# Nanobody substitutions against N-acetylmuramoyl-L-alanine amidase

The target, N-acetylmuramoyl-L-alanine amidase: MSNPSRYAVTLPGVPGTHAPPEVVIVHATGEMTANGPVYADPPGTFRVEIAGETARPLAEPSGPGQHTCLHAVPLP

The starting nanobody, numbered sequentially along its chain: QLQLVESGGGLVQAGGSLRLSCTASGSITEGGWFRQGPGKEREFVAYIDLSDGSTYYADSVKGRFTISRDNAKNTLYLQMNSLKSEDTAVYYCAATAEDSPYYLVWGKGTRVTVSS

Folding the sequences together gives this model.
Amino acid sequence: MSNPSRYAVTLPGVPGTHAPPEVVIVHATGEMTANGPVYADPPGTFRVEIAGETARPLAEPSGPGQHTCLHAVPLP
Amino acid sequence: QLQLVESGGGLVQAGGSLRLSCTASGSITEGGWFRQGPGKEREFVAYIDLSDGSTYYADSVKGRFTISRDNAKNTLYLQMNSLKSEDTAVYYCAATAEDSPYYLVWGKGTRVTVSS
């Protein structure tokens, strides 16, 4: 079974707003990392590794106690 | 901001039918239905690409469920026939707005319970 071609990824909420978090559609790039396949939005500026129901942004600055793990739902 | 309003959920006997509706506040480019059963991950059910009319179905619902649309009302429908207990779930509509096609909007869900 091939990997899904697209996912819907829920973005983090924006501090200081009351709007619900945005959900972005990402597409398979064909790239792989040690953590799994890479997906990106159409402009290519939001890139994530996806494993199961979890998307992890590639450009995320990481510090102690700060991790961005986003919910991912496969799309046809 | 696109908004989606689902309706049509309820309690139904196995073998029965329900029709779900999802009305969008504006024009959509693609959309469909997902569901989350008790203790399960949210899963794809049915989807339609409004640009070319292509429809897609999960194997578990093919032949029983039909997605359709009424573009004048910005509404998607899911006709669910021959319902089974494993179809019990909260059903979520999801769609992309014509003016923001990167972003998928989810409805709040409508519950379907299929009793044996």
């Amino acid at each position: 079974m091939s990997n899904p071609s697209r996912y819907a990824v829920t973005l983090p909420g924006v501090p200081g707003t009351h709007a619900p978090p945005e959900v972005v559609i990402v597409h398979a790039t064909g790239e792989m990392t040690a953590n799994g396949p890479v997906y990106a939005d159409p402009p290519g500026t939001f890139r994530v590794e996806i494993a199961g129901e979890t998307a992890r942004p590639l450009a995320e600055p990481s510090g102690p106690g700060q991790h961005t793990c986003l919910h991912a739902v496969p799309l046809p | 901001q696109l908004q989606l309003v689902e309706s049509g959920g309820g309690l139904v006997q196995a073998g029965g039918s329900l029709r779900l509706s999802c009305t969008a506040s504006g024009s959509i480019t693609e959309g469909g239905w997902f569901r989350q059963g008790p203790g399960k991950e949210r899963e794809f059910v049915a989807y339609i690409d409004l640009s070319d009319g292509s429809t897609y179905y999960a194997d578990s619902v093919k032949g029983r469920f039909t997605i359709s649309r009424d573009n004048a009302k910005n509404t998607l429908y899911l006709q669910m026939n021959s319902l089974k207990s494993e179809d019990t779930a909260v059903y979520y509509c999801a769609a992309t707005a014509e003016d923001s096609p990167y972003y998928l909007v989810w409805g709040k869900g409508t519950r379907v319970t299929v009793s044996s």

Nothing here was measured in the lab: both the structures and the binding effects are computational predictions.

## L104E

Predicted affinity fell below that of the starting design with L104E. The substitution put a negative charge in place of a hydrophobic leucine in CDR3, the nanobody's third binding loop. Neither version could be placed reliably on the target, so no particular contact explained the loss. The starting design remained the current lead.

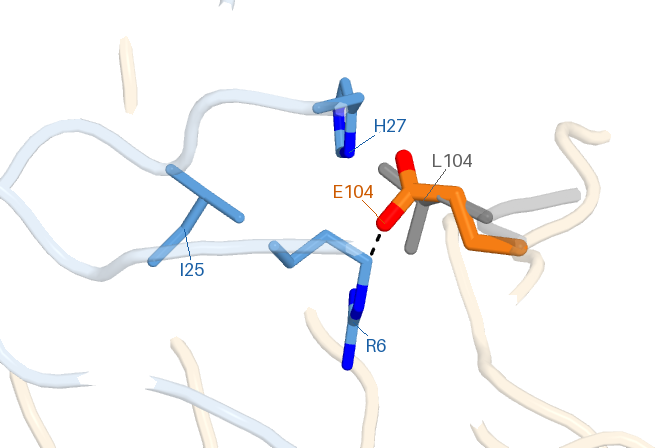
L104E near target R6, I25 and H27, with the old binder laid onto the new pose, the old side chain in gray, the new one in orange and target residues in blue. Dashes in these pictures mark polar contacts in a single prediction; the description keeps to bonds found in a majority of the models.

## Y103L

With Y103L in place, modelled binding was about the same as for the current lead. Both poses were uncertain, but the tie suggested that a sizeable aliphatic side chain could stand in for this CDR3 tyrosine, at least in this background. The substitution was not kept.

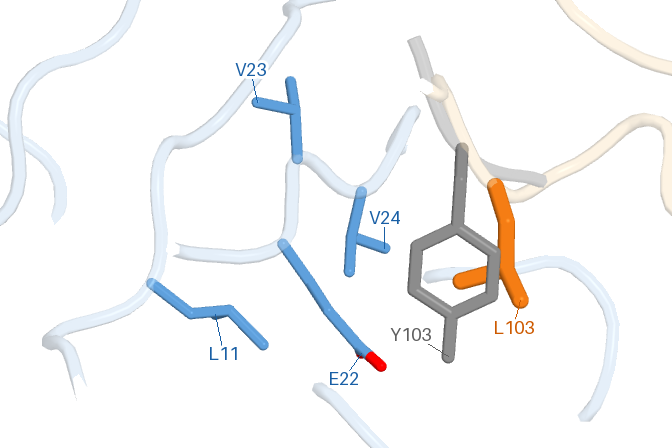
Y103L beside target L11, E22, V23 and V24.

## Y56F

Next came Y56F, which tended to leave predicted binding alone. It removed the hydroxyl from a tyrosine flanking the nanobody's CDR2 while preserving the ring. There was no dependable pose to interpret on either side of the change, and the lead kept Y56.

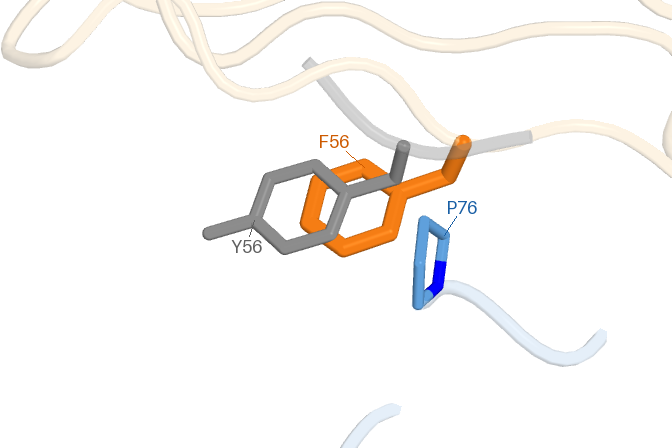
Y56F beside target P76.

## E30A

For E30A, computed affinity diminished versus the current lead. Alanine took away both the negative charge and most of the side chain at this CDR1 position. Either could have mattered, as the binding geometry was unresolved before and after. E30 stayed.

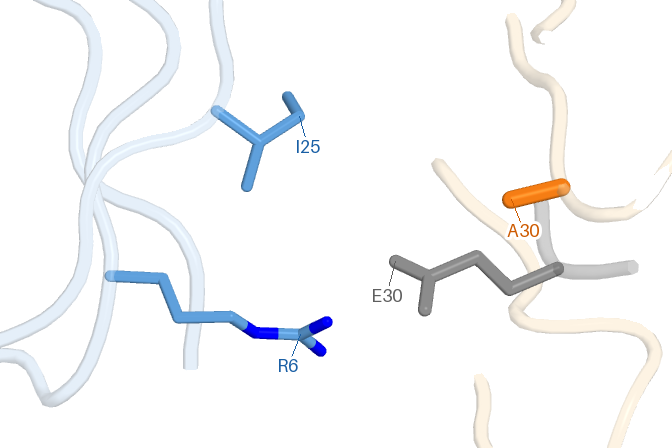
E30A with target R6 and I25.

## L104N

With L104N in place, binding was predicted to be weaker than for the current lead. Asparagine is close to leucine in size but polar, so lost hydrophobicity may have contributed. Neither model was certain enough to show this, and the mutant was dropped.

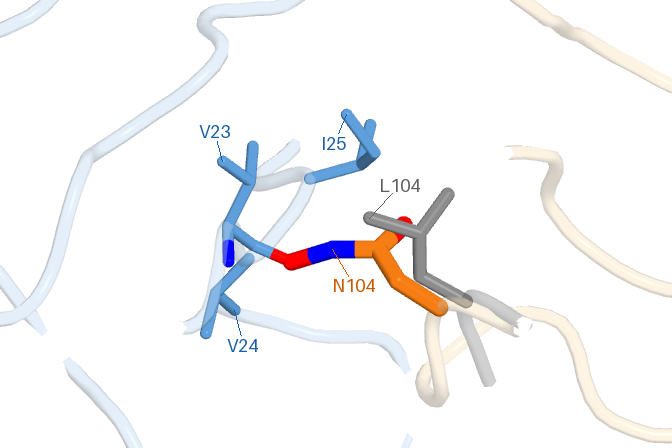
L104N near target V23, V24 and I25, with the old binder laid onto the new pose.

## L104W

L104W tended to worsen modelled binding relative to the current lead. Tryptophan offered plenty of hydrophobic surface, but on a much larger, flat side chain. The poses remained unreliable, leaving only the inference that hydrophobicity alone was not enough here. The lead kept its leucine.

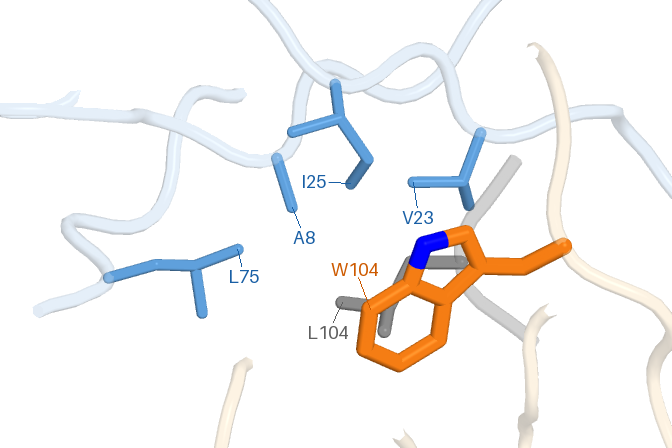
L104W among target A8, V23, I25 and L75.

## Y103P

Expected affinity for Y103P was lower than for the current lead. Proline removed the aromatic ring, restricted the loop's backbone and eliminated a backbone hydrogen bond donor. Without a trustworthy pose for either design, those effects could not be separated. Y103 was retained.

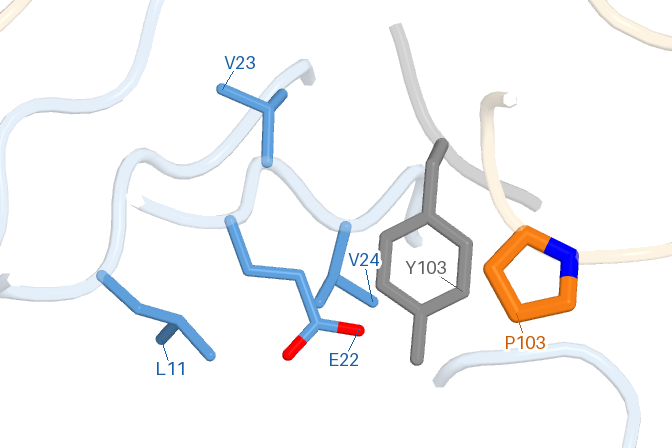
Y103P beside target L11, E22, V23 and V24.

## E30R

With E30R in place, computed binding was weaker than for the current lead. Arginine kept a long polar side chain but reversed its charge. Taken with E30A, this hinted that the acidic group was useful, although neither the lead nor the mutant had a well-defined pose. The lead was unchanged.

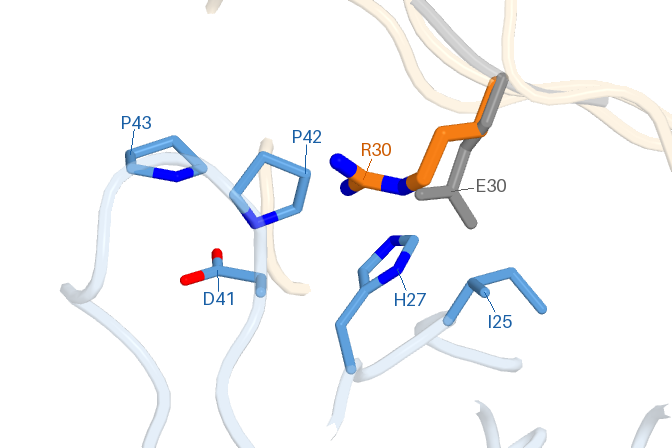
E30R with target I25, H27, D41, P42 and P43, with the old binder laid onto the new pose.

## Y102M

Then came Y102M, which greatly improved predicted binding over the current lead. Where the tyrosine version had no reliable placement, this mutant settled into a defined one. In CDR3, M102 made a backbone-to-backbone hydrogen bond with I25 on a target strand and rested against target loop residues D41 and P42.

A flexible methionine may have fitted beside that loop more easily than a bulky ring, letting the backbones meet. Y102M was carried forward as the current lead.

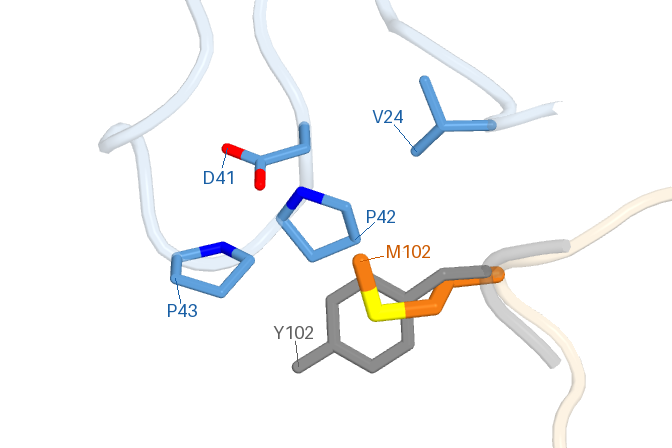
Y102M with target V24, D41, P42 and P43.

## L104N alongside M102

In this background, predicted affinity for L104N dropped far below that of the current lead. The lead's L104 formed a backbone hydrogen bond with target V23 and nestled against V23 and I25. With asparagine, the pose became uncertain. A polar amide was probably a poor partner for those hydrophobic strand residues, and L104 stayed.

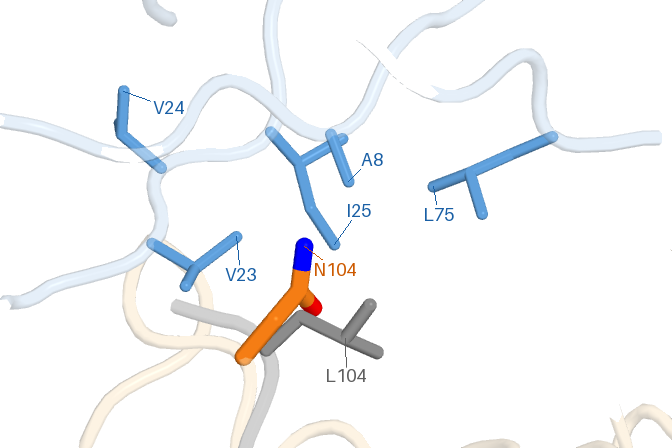
L104N near target A8, V23, V24, I25 and L75, with the mutant laid onto the earlier design's pose.

## L104M

With L104M in place, modelled binding was far weaker than for the current lead. Leucine's contacts with target V23 and I25 gave way to an unresolved pose, even though methionine is hydrophobic and similar in size. Together with the other substitutions here, that suggested a need for leucine's compact, branched shape. The mutant was set aside.

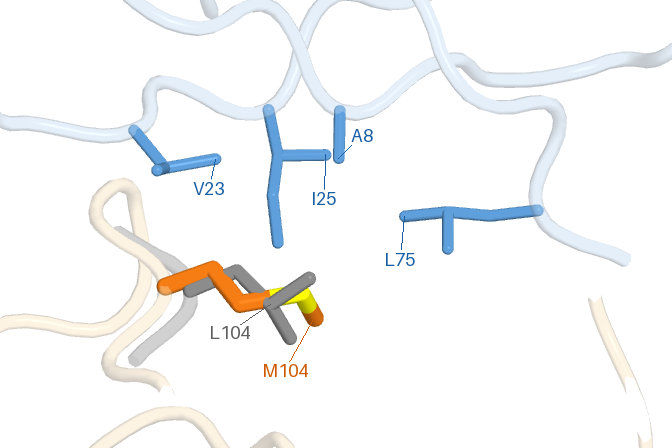
L104M among target A8, V23, I25 and L75.

## Y47W

Y47W tended to improve computed binding over the current lead. This framework position, just before the nanobody's CDR2, faced the end of the target chain. Tyrosine touched target P76, while tryptophan reached both L75 and P76. A less polar side chain plausibly suited that hydrophobic patch. The current lead became Y47W+Y102M.

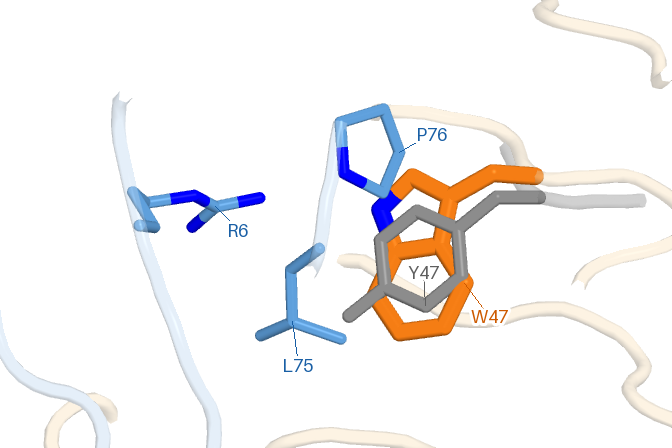
Y47W with target R6, L75 and P76.

## M102T

For M102T, expected affinity diminished versus the current lead. Threonine preserved the backbone hydrogen bond to target I25, but where methionine lay along target D41, P42 and P43, it met only P42. The smaller footprint was not necessarily the cause, since threonine's branching next to the backbone could also have suited the loop poorly. M102 was kept.

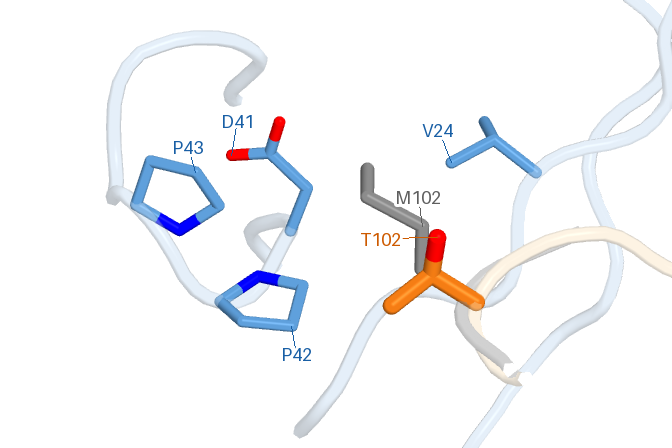
M102T with target V24, D41, P42 and P43.

## W47M

With W47M in place, predicted binding was about the same as for the current lead. Methionine held on to target P76 but lost L75, so reaching L75 could not by itself explain tryptophan's advantage over tyrosine. Nonpolar contact around P76 may have mattered more. The lead retained W47.

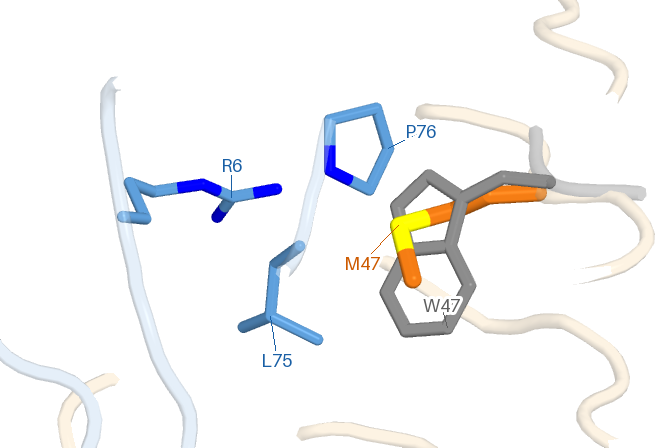
W47M with target R6, L75 and P76.

## T96V

Next was T96V, which tended to strengthen modelled binding over the current lead. Near the start of CDR3, it exchanged a hydroxyl for a methyl group. Both threonine and valine only grazed target I25, so direct contact explained little.

Elsewhere, however, the nanobody's L104 gained a contact with target A8, suggesting that valine subtly adjusted how the loop sat. The current lead became Y47W+T96V+Y102M.

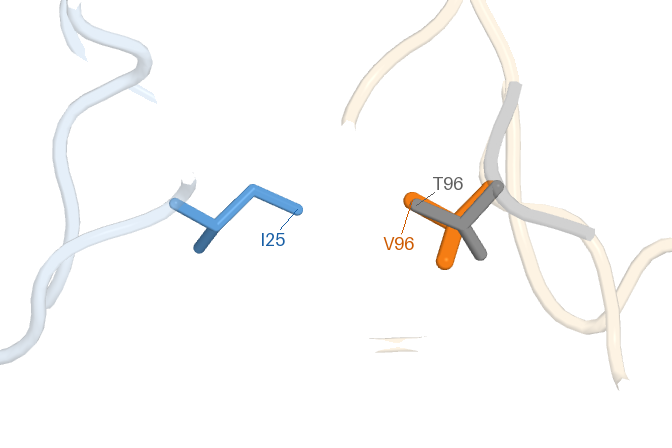
T96V beside target I25.

## Y103V

Computed affinity for Y103V fell sharply from that of the current lead. Tyrosine had lain against target E22 and V24, whereas valine made only glancing contact with E22, V23 and I25. The neighboring binder residue, M102, also lost its contact with target D41. Valine was probably too short to cover this stretch of strand, and Y103 stayed.

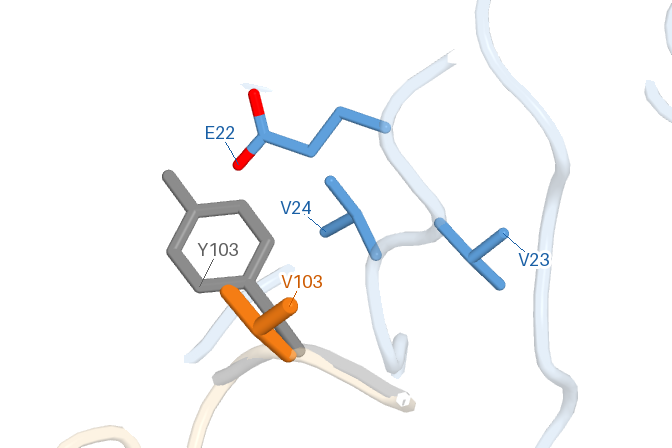
Y103V beside target E22, V23 and V24.

## E30I

With E30I in place, binding was predicted to be far weaker than for the current lead. The lead's E30 formed a salt bridge with target R6, which uncharged isoleucine could not replace, and the mutant had no dependable pose. A need for that charge pair would also fit the earlier losses with alanine and arginine. E30 was retained.

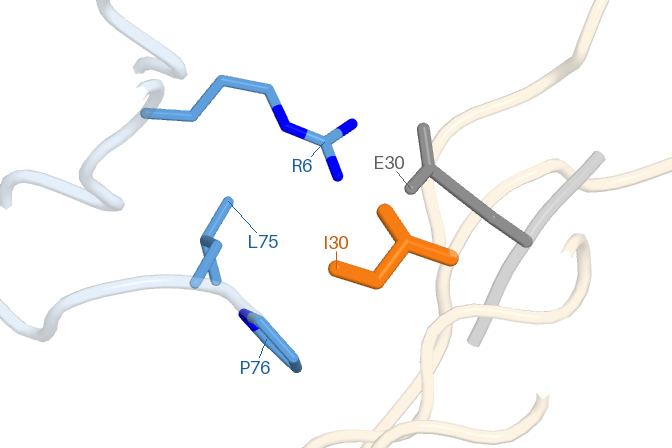
E30I with target R6, L75 and P76.

## M102D

M102D tended to leave expected binding level with the current lead. Aspartate kept the backbone hydrogen bond to target I25 and the contact with P42, while giving up D41 and P43. Threonine had shown the same pattern in an earlier lead and fared worse, so the contacts did not explain the difference. The lead kept M102.

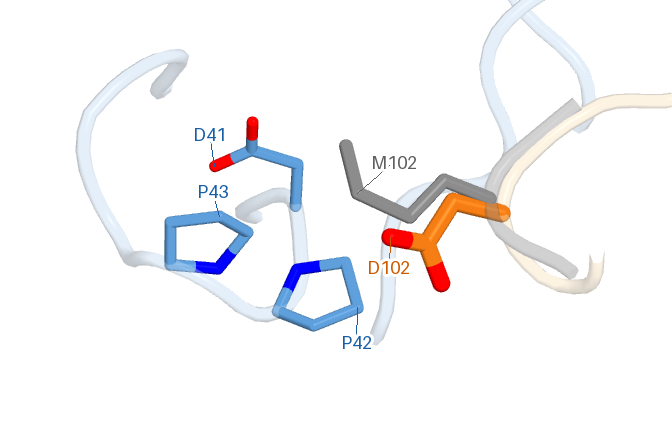
M102D beside target D41, P42 and P43.

## Y103G

For Y103G, predicted affinity was far below that of the current lead. Glycine removed the side chain that had covered target E22 and V24, and the nanobody could no longer be placed with confidence. Lost packing and a floppier loop were both plausible causes. The substitution was not kept.

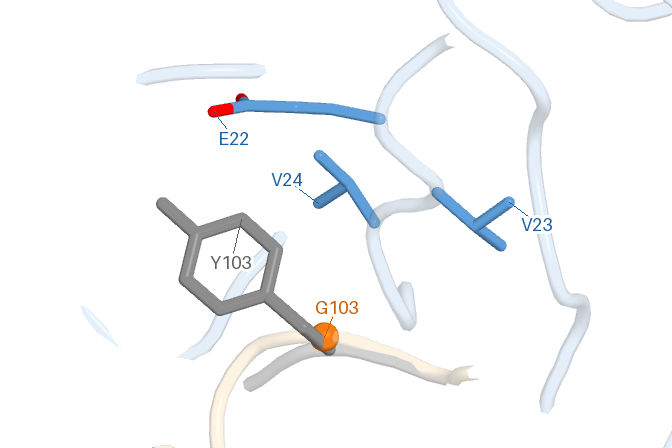
Y103G beside target E22, V23 and V24.

## Y47W+T96V+Y102M

The best design overall was Y47W+T96V+Y102M, with a confidently modelled interface and far better predicted binding than the starting nanobody.

Its sequence: QLQLVESGGGLVQAGGSLRLSCTASGSITEGGWFRQGPGKEREFVAWIDLSDGSTYYADSVKGRFTISRDNAKNTLYLQMNSLKSEDTAVYYCAAVAEDSPMYLVWGKGTRVTVSS

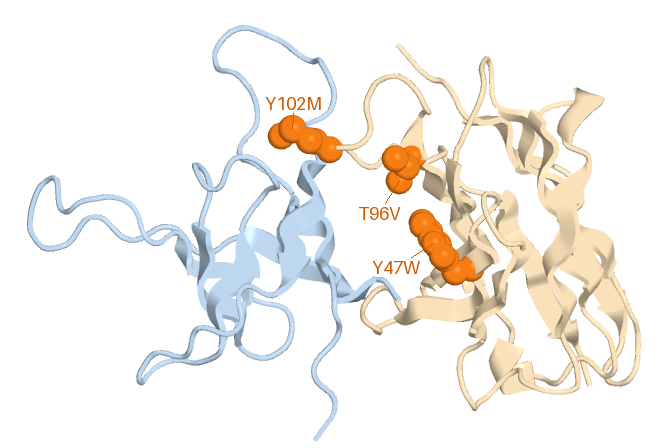
The whole final complex, with the target in pale blue, the binder in pale orange and the side chains changed by Y47W+T96V+Y102M as orange spheres.

## What this target wants from a binder

The predictions favored a CDR3 lying along the target's V23 to I25 strand, held by backbone hydrogen bonds from binder positions 102 and 104. At 104 they favored leucine, set against target A8, V23 and I25, over every charged, polar, aromatic or unbranched replacement tried. Position 103 appeared to need a sizeable side chain over target E22 and V24. Tyrosine served, and leucine matched it in the starting background, the only one where it was tried.

Binder position 102 was more permissive: methionine and aspartate did comparably, while tyrosine and threonine each trailed methionine. Valine was preferred to threonine at 96, perhaps indirectly.

Outside CDR3, the models favored glutamate at binder position 30 to pair with target R6, and tryptophan or methionine at 47 against target P76. Other binder aromatics surrounded that end of the target, with F34 on V73 and L75, W106 on V73, and F44 and Y56 on P76, though of these only Y56 was varied. Binder E41 sat against the like-charged target E53, a possible liability that went untested.

The changes to avoid, by these predictions, were removing the negative charge at binder position 30, putting tyrosine or threonine at 102, using valine, proline or glycine at 103, and replacing the leucine at 104.